Q: The target is an IS110 family transposase from Alphaproteobacteria, possibly a single domain of it.

Target sequence: MDQNSTIIAVVELSQSSWLVAGMLPGVERQPRKKLEPNPERLLGLLHRWRDEAVKASRTITRIALAFEAGRSPPRYRVEENL

Starting nanobody, numbered sequentially along the chain: QVQLQESGGGLVQPGGSLRLSCIASGRTDSIDAQGWFRQVPGKERTFVSGIFWIGGFPYYVNSVKGRFTISRDRAKNTVYLQMNSLKPEDTAVYYCAAYDFSTLKDYWGQGTQVTVSS

Predicted starting complex, target first:
Amino acid sequence: MDQNSTIIAVVELSQSSWLVAGMLPGVERQPRKKLEPNPERLLGLLHRWRDEAVKASRTITRIALAFEAGRSPPRYRVEENL
Amino acid sequence: QVQLQESGGGLVQPGGSLRLSCIASGRTDSIDAQGWFRQVPGKERTFVSGIFWIGGFPYYVNSVKGRFTISRDRAKNTVYLQMNSLKPEDTAVYYCAAYDFSTLKDYWGQGTQVTVSS
């Protein structure tokens, strides 16, 4: 995994909200956002995070996601290309 | 590269029921979540209900909780929306959506009309 070209996002799912934490290459802050449960809002957030990394002079080739729901182990998917 | 096809819309009296189906085809193995949206002419499309493929976690807007149930059949690549206790304000075109968050892609069906006559 190329750390300089991958966004890592962890989504904690609940009935009332989704808590999303990101690690963006080239960006010192680790952004966090509370979303209403709505996949369109999550997609919009991920677009904005990719744009932020691009402004920090990074090429983003993938987004690695992990999902958590209560006590379940994290679930995630990794893509090699965008 | 993912195609979505809705069905099951129609005309129903208040208090009635309909079941919407959304069949996905193509490269469906990359889909993280699916959802239902609805749109009344002249207004923005609004979210209704969704489900994550991993874990099968459903979620709903408050206005449909207890009346609508989202479910899936993995073997048929199909997501359902069971709509009970329908009200005139549920009248809209219902769209199925699918999301590949890893590549920032969304996919949309053509929509199916649901009309609840007052």

A: All structures and outcomes here are computed predictions, not measurements of binding.

Q: What does F52N do? In the binder's CDR2, F52 rests against the target's L13, W18 and F67.

A: It is expected to hurt badly. No reliable binding pose emerges, probably because a small polar amide cannot cover that hydrophobic patch.

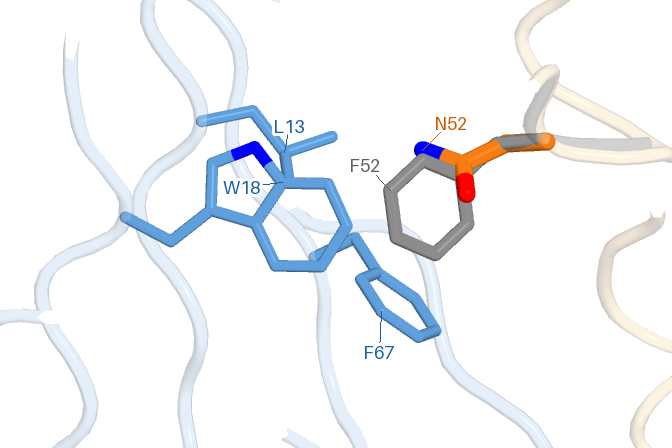
F52N laid onto the earlier pose near L13, W18 and F67, with the old side chain gray, the new one orange and target residues blue. In every panel, a dashed line is a polar contact in that particular model; a bond that most other predictions lack is treated as absent in the text.

Q: And I54L? This CDR2 isoleucine lies against the target's R75.

A: The prediction is essentially unchanged. Leucine touches R75 too, so either shape seems to serve. I54 stays.

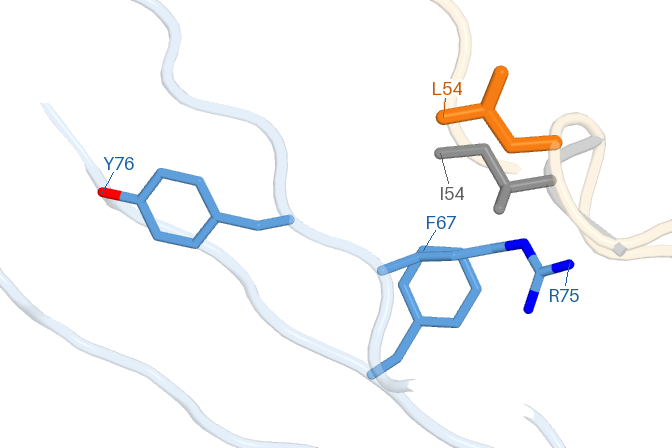
I54L beside the target's F67, R75 and Y76.

Q: In CDR3, F101 contacts the target's P39, L42, L43, L46 and L65. What about F101Y?

A: Expect it to hurt a great deal. The model finds no convincing pose, perhaps because the added hydroxyl is poorly accommodated among nonpolar side chains.

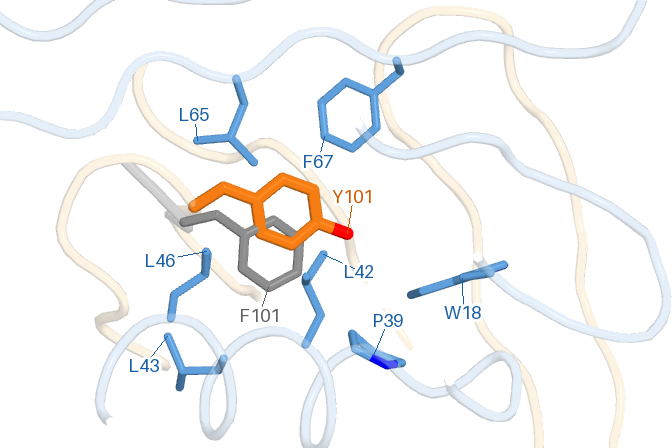
F101Y laid onto the earlier pose among the target's P39, L42, L43, L46 and L65.

Q: How does Y59D fare? The binder's Y59, in CDR2, touches the target's W18, P37 and P39.

A: This change is expected to hurt severely, and the pose becomes uncertain. Aspartate likely cannot replace a broad ring against tryptophan and prolines.

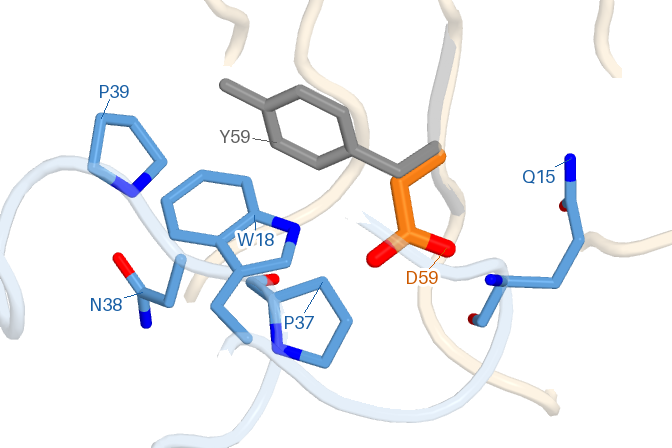
Y59D laid onto the earlier pose near the target's W18, P37 and P39.

Q: What if F52S replaces the ring facing the target's L13, W18 and F67?

A: That too is expected to hurt badly, with no dependable pose. Like asparagine, serine probably leaves the patch uncovered.

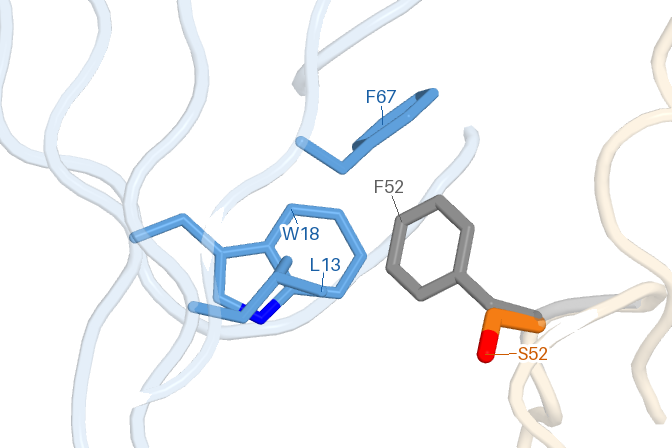
F52S laid onto the earlier pose by the target's L13, W18 and F67.

Q: T103, in CDR3, sits against the target's E79 and L82. What does T103R do?

A: It is expected to help. Arginine gives up L82 but forms a salt bridge with E79, the likely source of the gain. Elsewhere, the binder's D106 now lies near the target's like-charged E40. This variant becomes the best design so far.

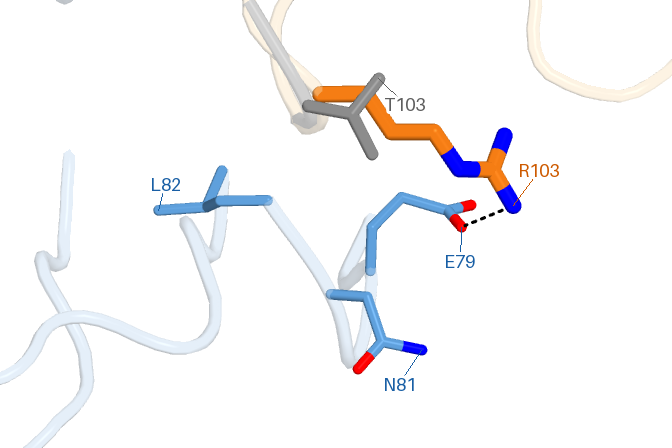
T103R beside the target's E79, N81 and L82.

Q: Next door, S102 hydrogen-bonds to the backbone of the target's I63 and touches E79. What about S102Y?

A: This is expected to hurt greatly. Tyrosine contacts the target's L65, V78 and E79 but loses the bond to I63. The binder's L104 gains a backbone hydrogen bond to the target's H47, and D106 is no longer near E40. The bulky ring may be pushing the loop out of place.

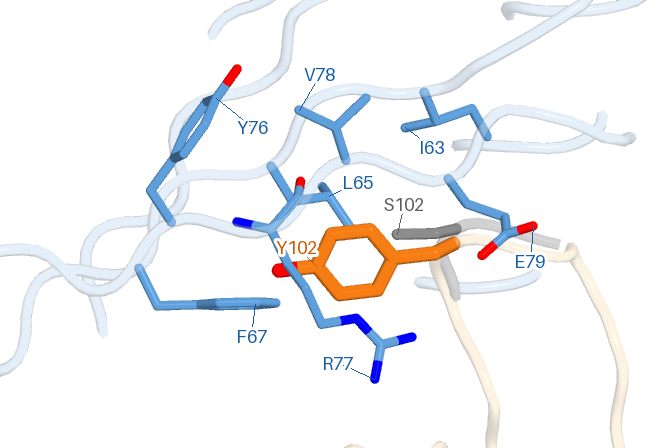
S102Y near the target's I63, L65, V78 and E79.

Q: And D106V? This CDR3 aspartate touches the target's L43 and sits near E40.

A: It is expected to make little difference. Valine keeps the L43 contact, and removing the like-charge pairing is apparently not enough to matter. D106 stays.

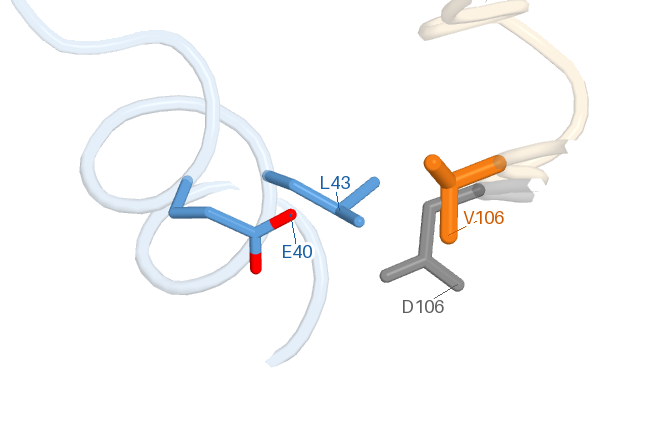
D106V by the target's E40 and L43.

Q: What about F52R with F57Y? In CDR2, F52 meets the target's L13, W18 and F67, while F57 touches A69.

A: Together they are expected to hurt badly, and no trustworthy pose results. Losing F52 could explain it, given the earlier variants there, but the effect of F57Y cannot be separated.

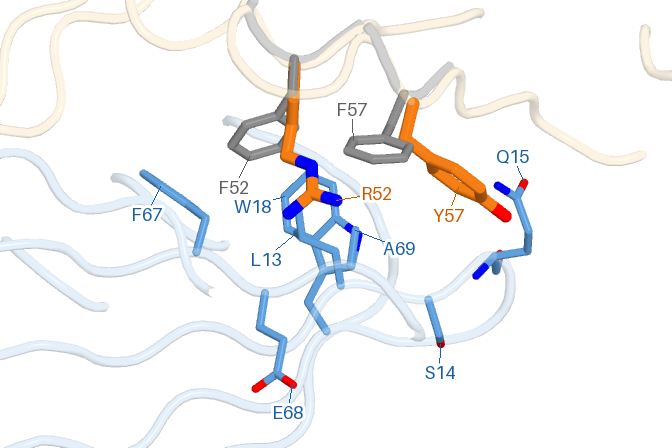
F52R and F57Y laid onto the earlier pose near the target's L13, W18, F67 and A69.

Q: F101 currently touches the target's P39, L42, L43 and L46. How does F101I do?

A: It is expected to hurt heavily. Isoleucine reaches only L42 and L65, which suggests that this site needs the ring's size and shape as well as its hydrophobicity.

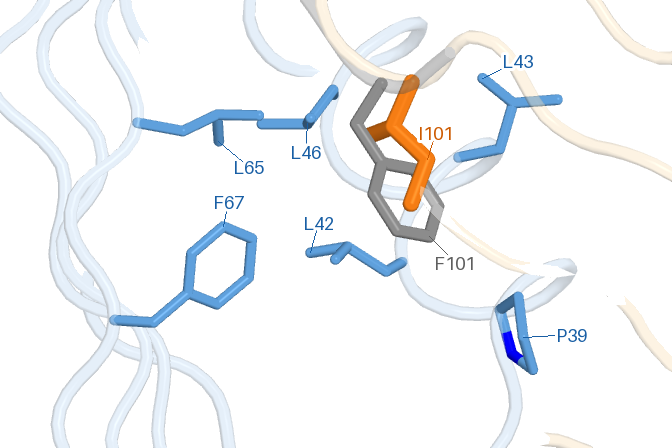
F101I among the target's P39, L42, L43, L46 and L65.

Q: What happens with R103L, at the arginine paired with the target's E79?

A: Expect it to hurt. Leucine loses the salt bridge and merely grazes the target's T61, supporting the idea that charge matters here. R103 stays.

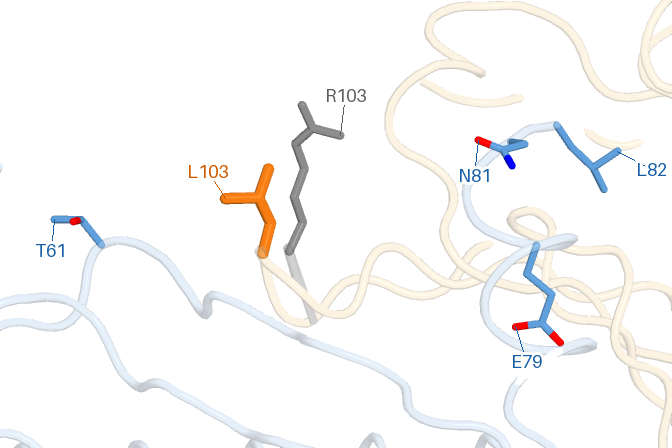
R103L near the target's T61, E79 and L82.

Q: And D106R, at the aspartate beside the target's L43 and E40?

A: This change is expected to help. Arginine keeps L43 and makes a salt bridge with E40, although the binder's R103 now comes near the target's positive R77. Since valine was neutral, the new attraction probably counts for more than the relieved repulsion. The best design so far now carries R103 and R106.

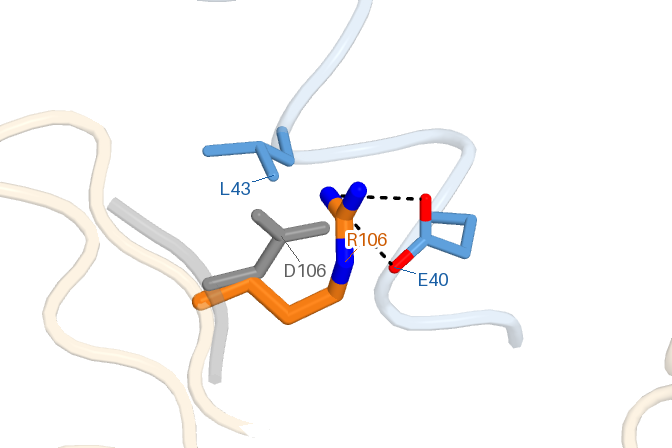
D106R by the target's E40 and L43.

Q: What does F101R do to the ring lying against the target's P39, L42, L43 and L46?

A: It is expected to hurt severely. No credible pose is found, presumably because a charged group is ill suited to this leucine-rich surface.

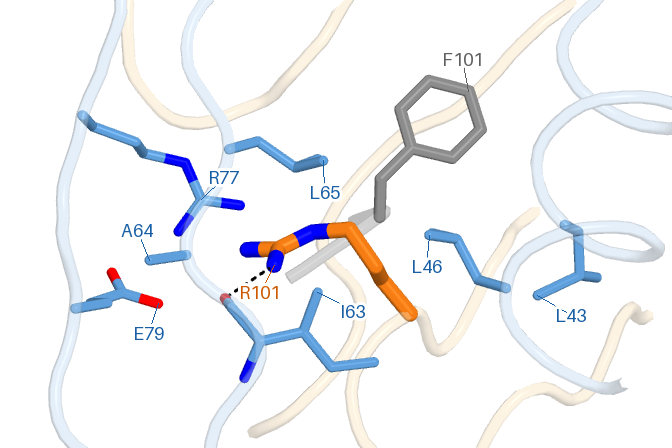
F101R laid onto the earlier pose near the target's L43, L46 and L65.

Q: In CDR1, S30 has a backbone hydrogen bond to the target's R77. What about S30D?

A: No real change is expected. Aspartate keeps that bond and adds a salt bridge to R77, but sits near the target's negative E79. The binder's D29 also loses its backbone bond to R77, and R106 loses the target's L43. Gains and losses may cancel, and S30 stays.

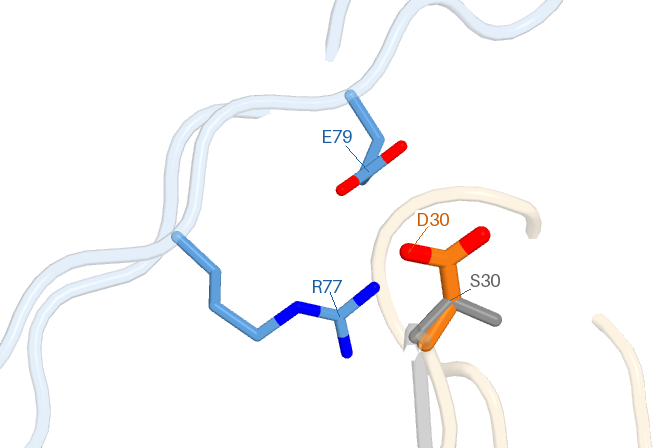
S30D by the target's R77 and E79.

Q: How about G55V with S102G? In CDR2, G55 just brushes the target's R75, while S102 now rests on E79.

A: The pair is expected to help. V55 settles against R75, and G102 lightly touches the target's I63, L65, E79, N81 and L82. The binder's F101 regains L65, while R106 is without its L43 contact. Added packing or a better-seated CDR3 could be responsible, so neither change alone gets the credit. Both join the best design so far.

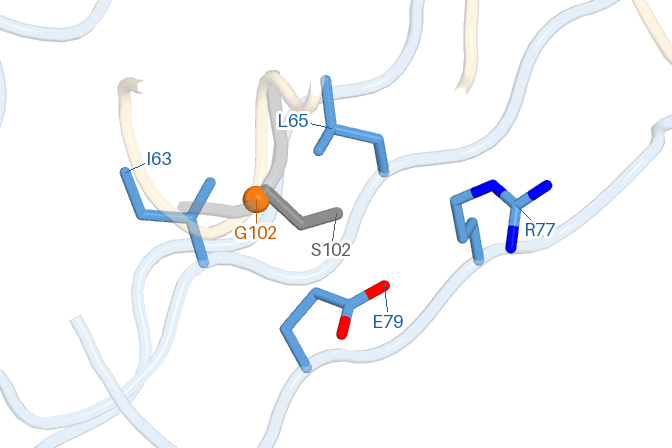
S102G near the target's I63, L65, R77 and E79.

Q: And I31V with L104S? I31, in CDR1, grazes the target's R77, and L104, in CDR3, contacts L43, L46, H47, R50, I63 and L82.

A: This variant is expected to hurt. V31 has no stable contact and S104 only skims L43, H47 and I63, though the binder's R106 recovers L43. Lost leucine packing is the likelier cause, but the two changes are not separated.

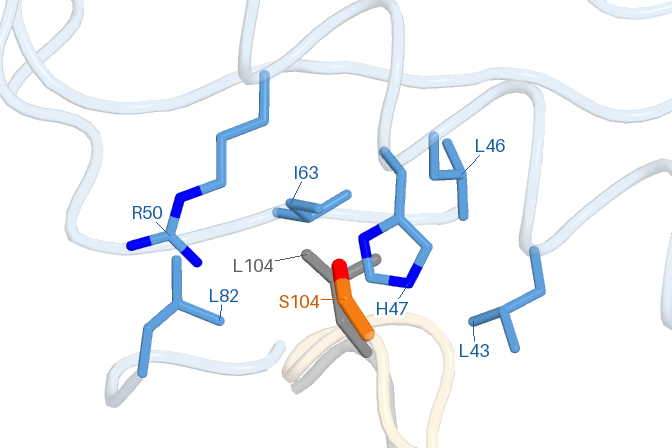
L104S near the target's L43, L46, H47, R50, I63 and L82.

Q: What does L104N do by itself, at that same leucine?

A: On its own it is expected to hurt. Asparagine touches and hydrogen-bonds to the target's H47, which apparently cannot repay the lost hydrophobic contacts.

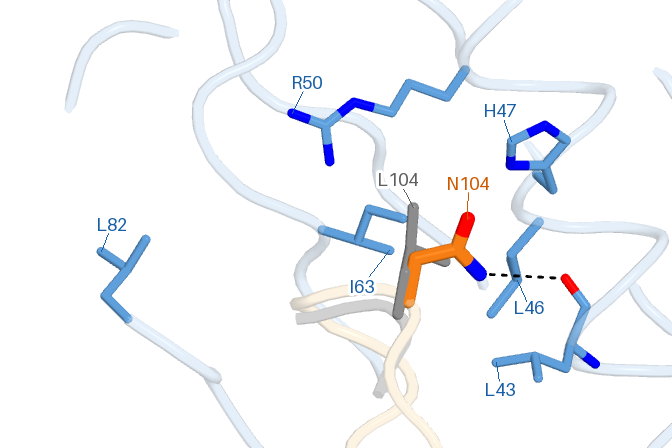
L104N near the target's L43, L46, H47 and I63.

Q: And L104F, putting a ring where the leucine spans the target's L43, L46, H47, R50, I63 and L82?

A: It is also expected to hurt. Phenylalanine keeps L46, H47, R50 and I63 but loses L43 and L82, and the binder's F101 slips off the target's L65. Leucine's shape seems to fit best, so it stays.

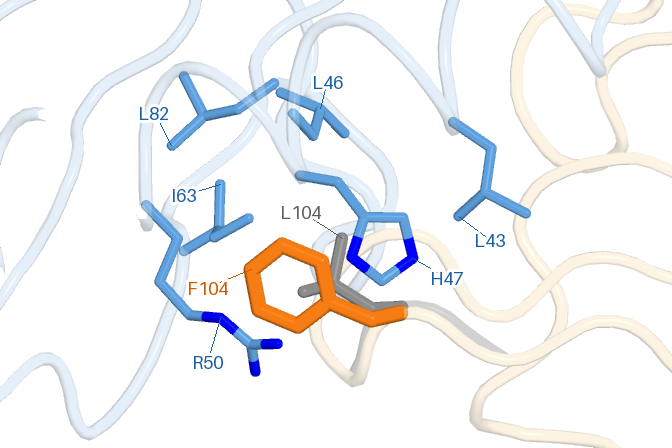
L104F among the target's L43, L46, H47, R50, I63 and L82.

Q: Which design is best overall?

A: The one carrying G55V, S102G, T103R and D106R. It is predicted to be far better than the start, with a confidently modelled interface.

Final sequence: QVQLQESGGGLVQPGGSLRLSCIASGRTDSIDAQGWFRQVPGKERTFVSGIFWIVGFPYYVNSVKGRFTISRDRAKNTVYLQMNSLKPEDTAVYYCAAYDFGRLKRYWGQGTQVTVSS

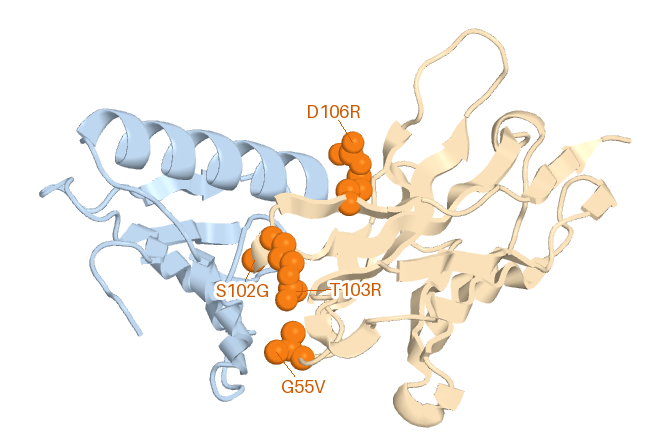
The final complex, with the target pale blue, the binder pale orange and side chains that differ from the start as orange spheres.

Q: What does this target want from a binder?

A: The predictions favor a closely fitted hydrophobic core. That means phenylalanine at binder position 52 against the target's L13, W18 and F67, and tyrosine at 59 against W18 and P39. Along the helix bearing the target's L43 and L46, they favor phenylalanine at 101 and leucine at 104.

Around that core, they favor arginines at 103 and 106, pairing with the target's E79 and E40. Valine at 55 and glycine at 102 are favored as a pair, while 54 accepts isoleucine or leucine.

They argue against polar or charged replacements in the core, even one extra hydroxyl at 101, against differently shaped hydrophobes at 101 or 104, and against a bulky ring at 102. An added salt bridge may also bring nothing where opposite target charges lie close together, as R77 and E79 do.